Q: What is the target, and where does the binder sit?

A: It is a Eubacteriales protein containing a DNA polymerase helix-hairpin-helix motif, possibly just one domain of it. The binder, a nanobody, covers helices, loops and strands that mix hydrophobic and charged side chains. All structures and binding effects here are computed estimates, not measurements.

Q: The target sequence is MFPKAHAVAYVMMAWRIAWYKVFYPLEYYCAFFSIRASSFNYDTMCFGKETLENHMKNITMKPKDMQTGRESDTLKDMRIVQEMYARGFEFLPIDLKIAQDVNFQIIDGKIMPALSTIEGLGDKAATAILLATKDGAFLSKDDFKQRTKTSQTVIDKLSEYGILGDIPQSNQLSFI

The starting nanobody is EVQLVESGGGLVQAGGSLRLSCVASGIDLSRRPMAWYRQPPGNERDWVATIIAKRTHYADSVKGRFTVSRDNAKNTLYLQMNSLEPEDTATYYCWDYYNRIWGQGTLVTVSS

Folding the sequences together gives this model.
Amino acid sequence: MFPKAHAVAYVMMAWRIAWYKVFYPLEYYCAFFSIRASSFNYDTMCFGKETLENHMKNITMKPKDMQTGRESDTLKDMRIVQEMYARGFEFLPIDLKIAQDVNFQIIDGKIMPALSTIEGLGDKAATAILLATKDGAFLSKDDFKQRTKTSQTVIDKLSEYGILGDIPQSNQLSFI
Amino acid sequence: EVQLVESGGGLVQAGGSLRLSCVASGIDLSRRPMAWYRQPPGNERDWVATIIAKRTHYADSVKGRFTVSRDNAKNTLYLQMNSLEPEDTATYYCWDYYNRIWGQGTLVTVSS
């Protein structure tokens, strides 16, 4: 049972969050996804409202007792993303030169997701990519793999999402 | 410079078929999340389909009639449209999610 002072603090905090959501929506969503969202996924959530709603439909078409706990948690975060899209806000694609490891960012009135939102890329691996990016541009996918120690599965996903751009597979094309 | 060019639009009878093409230059389409959108005359742009790697998603209004695919050798995205209805009349655009660019569009007119 919470003390009376703690109950008042929770109510005041809830009102401040609701106020912030109304008047500073980008900041609200950016902070929520960075700190509160437990199951945010780049692939399912960041390619527009319609792609998101297709994923949500695939989950909600199941009876609730047939949904996994992960699906149920992801659906909660998806509903917040759906609200964000309905209010006219958008994500930017992850740009390796700019993206942070675990924090979402506001850039030009849009939200760039964190690297850790990539499926299979944990917080430690996201930090490794961030640090390697600061040491210089990647010359190839092999260079990326060597410098970041990232699994081939994750490299393939980054490539499929366009995040690695058009860099070659290897450093075979030498420069002077 | 990234450029997308749609083609394959035209006039078709209801129940007919068309295949739209989106040719990309300056990017490798095989490695890009891509979409098709359409803008009916006098209306806002509506989502049609999305392709991410091997996964495809369709608007309910076109599901089962439209198929998105790509030909990596030709760096081309396709939209195969079957069982066309007058409601499918629109200018069709391809969209590159990463570069956030549209093509110029191709007009499809479906007559009853």

How do they meet?

A: Numbering runs sequentially along each chain, without an antibody scheme. The binder's P33 and I52 rest against target F47 and Y161. Around them, binder R32, R55 and D60 form salt bridges with target D166, D43 and K57, respectively.

Q: What do the binder mutations I27R and Y58L do?

A: I27 in CDR1 grazes target D166, and Y58 in CDR2 grazes target N54. Together the mutations are predicted to boost binding, making this design the current lead. R27 lies against D166 and forms a salt bridge, while L58 stays marginal. The charge pair may help, but neither mutation is tested alone here.

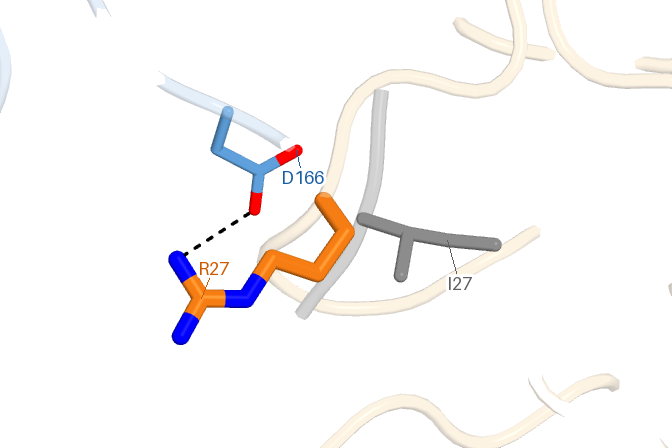
I27R beside target D166, with the old side chain gray, the new one orange and target residues blue. Dashes in these pictures mark polar contacts in a single prediction; a bond that most other predictions lack is treated as absent in the text.

Q: What about R31W in CDR1?

A: In the current lead, R31 only brushes target E160. Predicted affinity decreases. W31 settles against target S159 and E160, but binder R27 loses its salt bridge and binder D28 approaches the similarly charged target D166. The bulky ring may disturb how the loop meets this acidic patch.

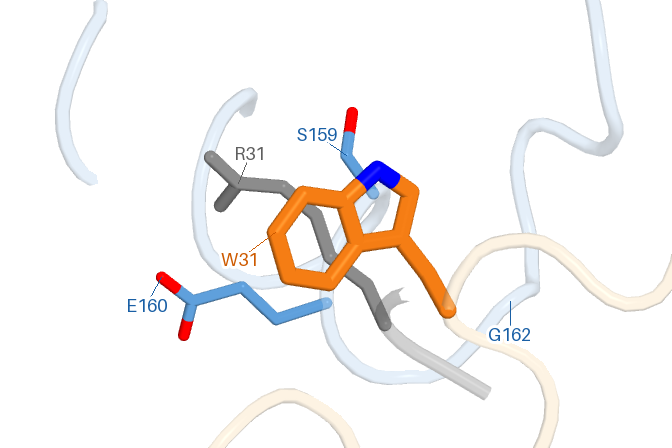
R31W with target S159, E160 and G162.

Q: And P33Q?

A: This CDR1 proline sits against target F47 and Y161. The result is a large predicted loss, and the nanobody cannot be placed reliably. A flexible, polar glutamine probably replaces neither proline's compact fit against the aromatic rings nor its restraint on the backbone.

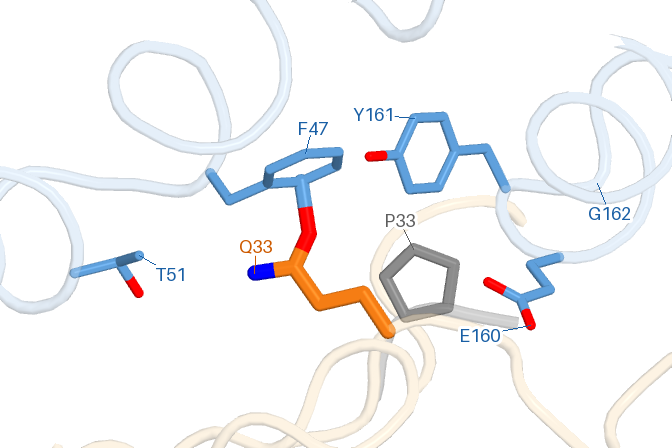
P33Q with target F47, T51, E160, Y161 and G162.

Q: How do Y97L and R100V fare in CDR3?

A: Y97 lies against target F47 and hydrogen-bonds to its backbone. R100 forms a salt bridge with target E90 and touches target K110 despite their like charges. The design is predicted to bind far worse, with no dependable placement. Losing the ring, the salt bridge or both could be responsible.

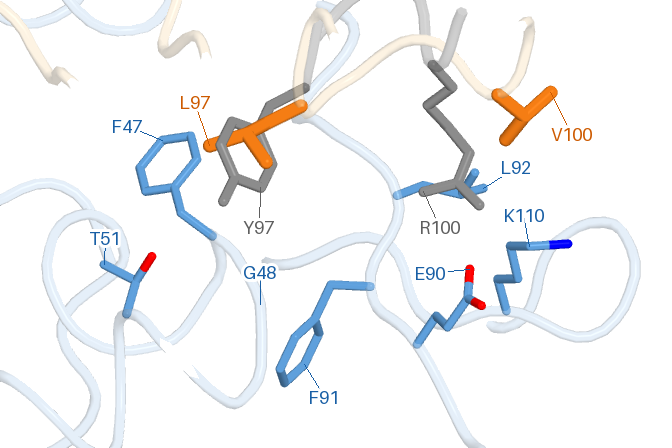
Y97L and R100V, overlaid on the earlier pose, with target F47, G48, E90 and K110.

Q: What happens with R27I and Y97S?

A: R27 pairs with target D166, and Y97 contacts target F47. The predicted effect is strongly negative, and the binding position becomes uncertain. Since I27 merely restores the starting residue, suspicion falls on the small serine, which could hardly cover F47, though the pair does not isolate it.

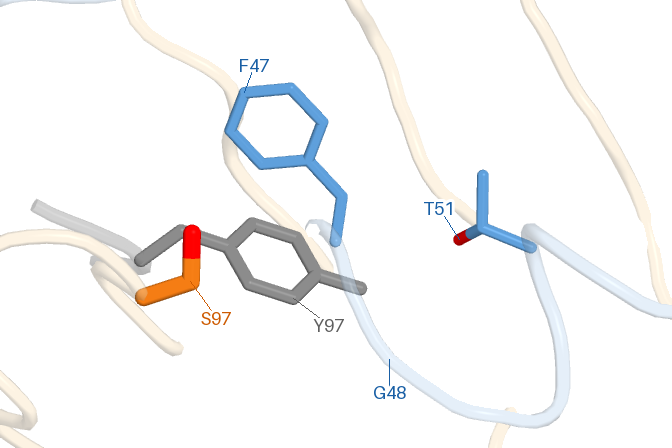
Y97S, overlaid on the earlier pose, with target F47, G48 and T51.

Q: What about A53G with Y97F?

A: A53 in CDR2 rests against target E160, while Y97 offers target F47 both a ring and a hydrogen bond. This is a predicted gain, and the design becomes the current lead. F97 keeps the ring contact without the bond, and G53 only skims E160. The tyrosine hydroxyl therefore seems dispensable, although either mutation could supply the gain.

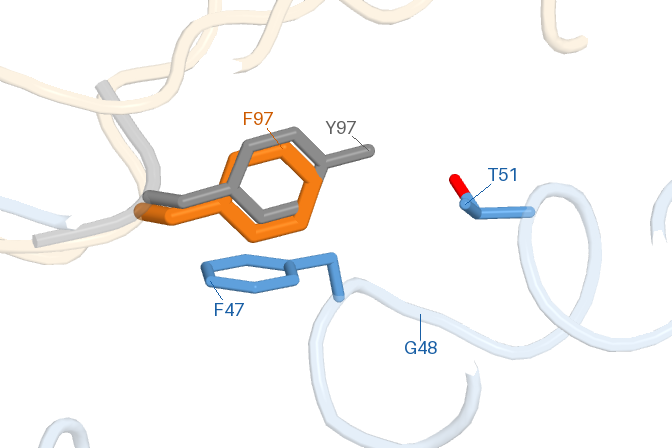
Y97F with target F47, G48 and T51.

Q: How about H57F and R100L?

A: H57 in CDR2 touches target T51 and H55 and hydrogen-bonds to target N54. R100, besides its contacts with target E90 and K110, now hydrogen-bonds to the backbone of target F91. Predicted affinity decreases sharply. F57 keeps the packing but not the hydrogen bond, and L100 scarcely reaches target L92 and K110. Lost polar contacts at either position could explain it.

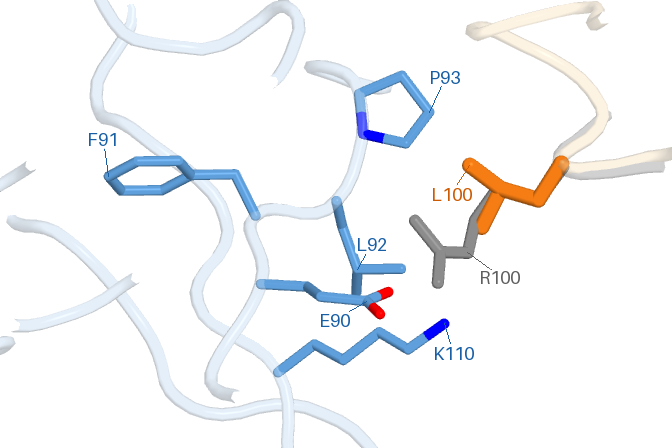
R100L with target E90, F91, L92, P93 and K110.

Q: And H57Y with R100E?

A: Again, H57 starts against target T51, N54 and H55, and R100 between target E90 and K110. The pair is predicted to diminish binding greatly, and the nanobody shifts. Y57 touches all three helix residues and hydrogen-bonds to H55. E100 gains a salt bridge with K110 but sits near the negative E90. That repulsion may outweigh the new bridge, though Y57 could contribute.

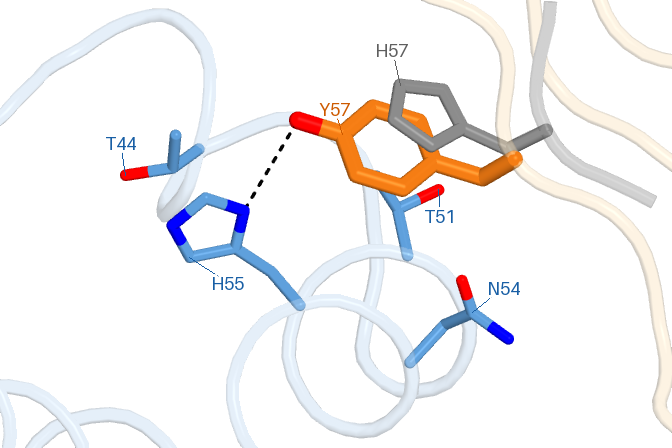
H57Y with target T44, T51, N54 and H55.

Q: What does F97Q do?

A: F97 lies against target F47. The design is predicted to bind worse. The pose moves, leaving Q97 in faint contact with target F47, G48 and E90. Some contacts appear elsewhere, but binder P33 and I52 lose their packing against target Y161. The ring probably helps seat the whole hydrophobic cluster.

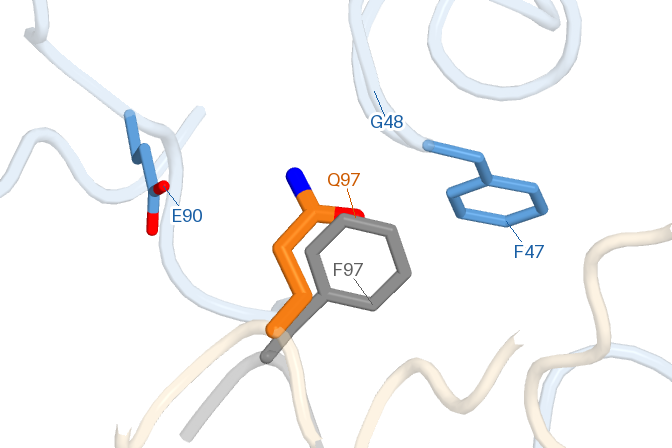
F97Q, with the old binder overlaid on the new pose, beside target F47, G48 and E90.

Q: What about F97D and Y98L?

A: F97 covers target F47, and its CDR3 neighbor Y98 rests on target P93 and G162. The predicted loss is large, and no trustworthy pose emerges. Burying a charge beside F47 is probably costly, but two rings disappear at once, so their shares are unclear.

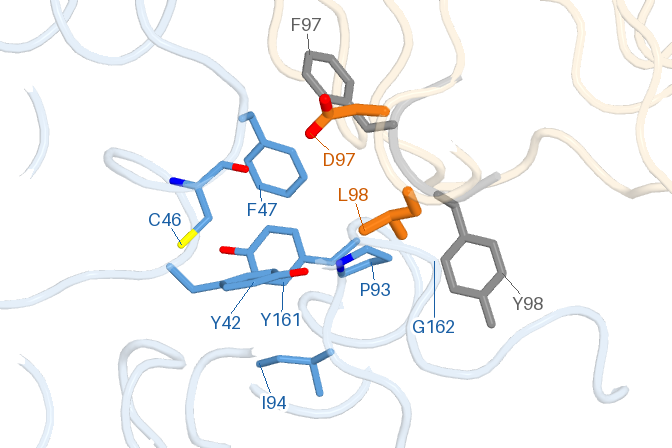
F97D and Y98L, overlaid on the earlier pose, with target F47, P93, Y161 and G162.

Q: What if L58Y restores the starting tyrosine?

A: L58 has only glancing contact with target N54. Predicted affinity is essentially unchanged, so the current lead keeps leucine. Y58 is equally peripheral, although binder H57 gains a hydrogen bond to target H55. This suggests that the first design's predicted gain came mainly from I27R.

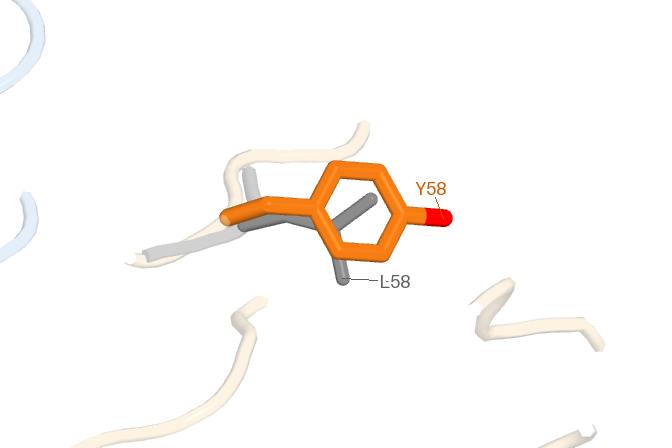
L58Y, with no target residue close enough to be drawn.

Q: How do I52Y and Y98M fare?

A: I52 in CDR2 nestles against target F47 and Y161, and Y98 against target P93 and G162. The predicted effect is negative. Both replacements keep those contacts, and Y52 adds hydrogen bonds to target H55 and the backbone of target D43. The contacts do not explain the loss, and neither mutation can be singled out.

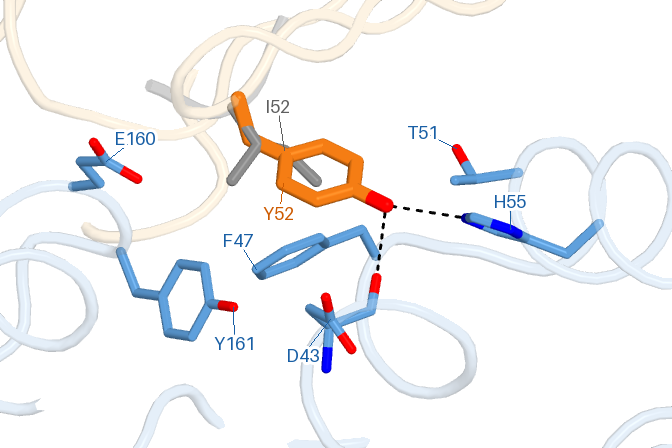
I52Y with target D43, F47, T51, H55, E160 and Y161.

Q: And R100K?

A: R100 engages target E90, K110 and the F91 backbone. The mutation is predicted to diminish binding severely. K100 keeps the E90 salt bridge but loses the other contacts. Positive charge alone seems insufficient: arginine's longer reach and broad guanidinium group probably let it meet several partners at once.

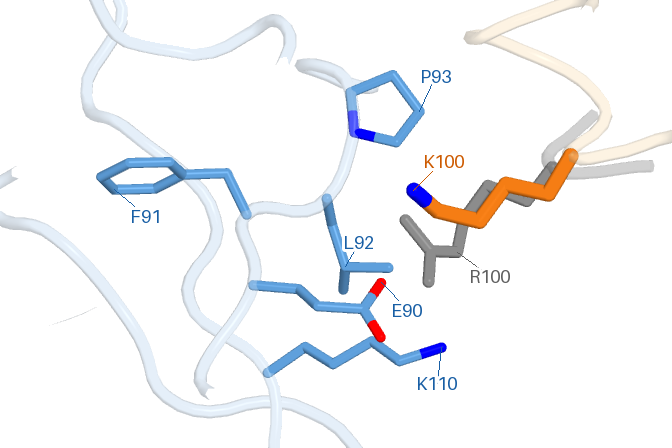
R100K with target E90, F91, L92, P93 and K110.

Q: What does F97L do by itself?

A: It replaces the ring lying against target F47. Predicted affinity decreases. L97 still touches F47, but hydrogen bonds vanish between binder T50 and target T51, and between binder R100 and target F91. A flat aromatic ring may support the surrounding interface better than a branched hydrophobic chain.

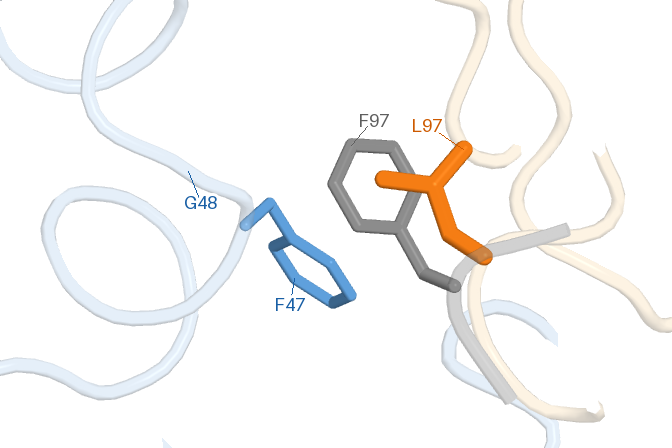
F97L with target F47 and G48.

Q: What about R27F?

A: In the current lead, R27 no longer holds any consistent contact with the target. The mutation is predicted to boost binding, and this design takes over as the current lead. F27 just grazes target D166, so the contacts do not explain the gain. The ring might help shape CDR1, and the earlier salt bridge appears unnecessary here.

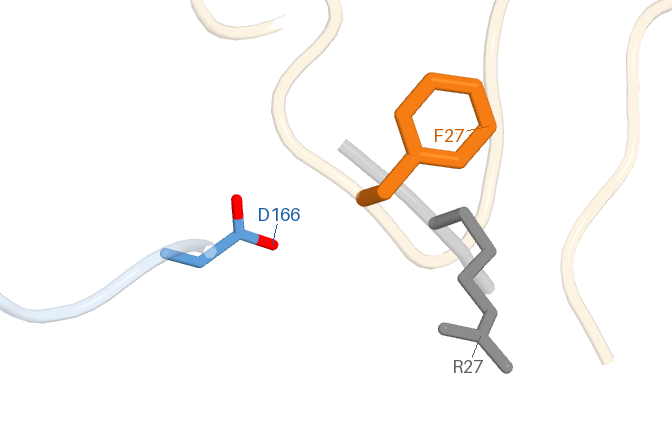
R27F with target D166.

Q: And D28K with T50W?

A: D28 in CDR1 hydrogen-bonds to target D166 through its backbone, despite their like charges. T50 in CDR2 hydrogen-bonds to target T51. The design is predicted to bind much worse and has no reliable placement. Lysine ought to suit D166, so crowding by tryptophan is a plausible cause, but the two effects cannot be separated.

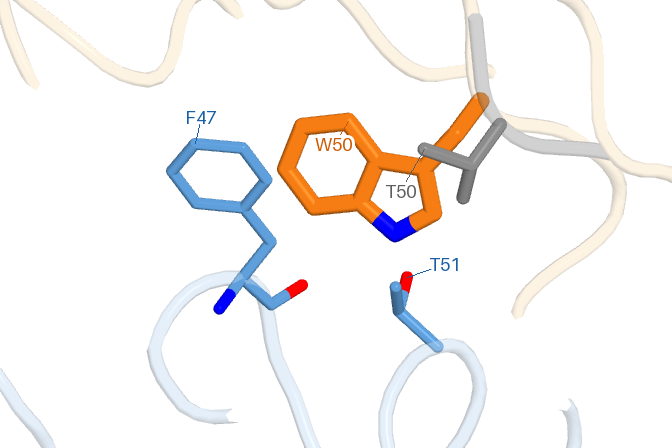
T50W with target F47 and T51.

Q: Which design is best overall?

A: The one carrying I27F, A53G, Y58L and Y97F relative to the start. It is predicted to bind far better than the starting nanobody, with a confidently modelled interface.

Its sequence is EVQLVESGGGLVQAGGSLRLSCVASGFDLSRRPMAWYRQPPGNERDWVATIIGKRTHLADSVKGRFTVSRDNAKNTLYLQMNSLEPEDTATYYCWDFYNRIWGQGTLVTVSS

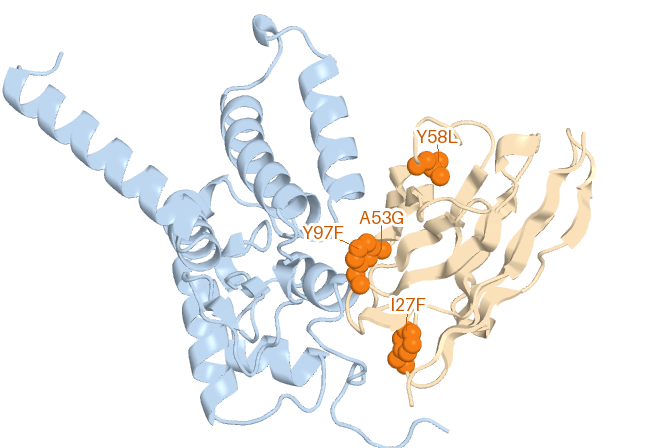
The final complex, with the target pale blue, the binder pale orange and side chains that differ from the start as orange spheres.

Q: What does this target want from a binder?

A: The predictions favor a hydrophobic center over target F47 and Y161, made of proline at binder position 33, isoleucine at 52 and an aromatic ring at 97, with binder Y98 nearby on target P93. They strongly favor arginine at binder position 100, facing target E90, where even lysine falls short.

The best design also keeps binder T50 and H57 hydrogen-bonded to the helix bearing target T51 and N54, along with the salt bridges from binder R32, R55 and D60, though none of these is tested alone. In the binder, phenylalanine is favored at 27, while 58 accepts leucine or tyrosine.

The predictions argue against glutamine at binder position 33, tryptophan at 31, nonaromatic residues at 97 and replacing R100. They favor preserving the central fit, since extra contacts elsewhere often fail to compensate for disturbing it.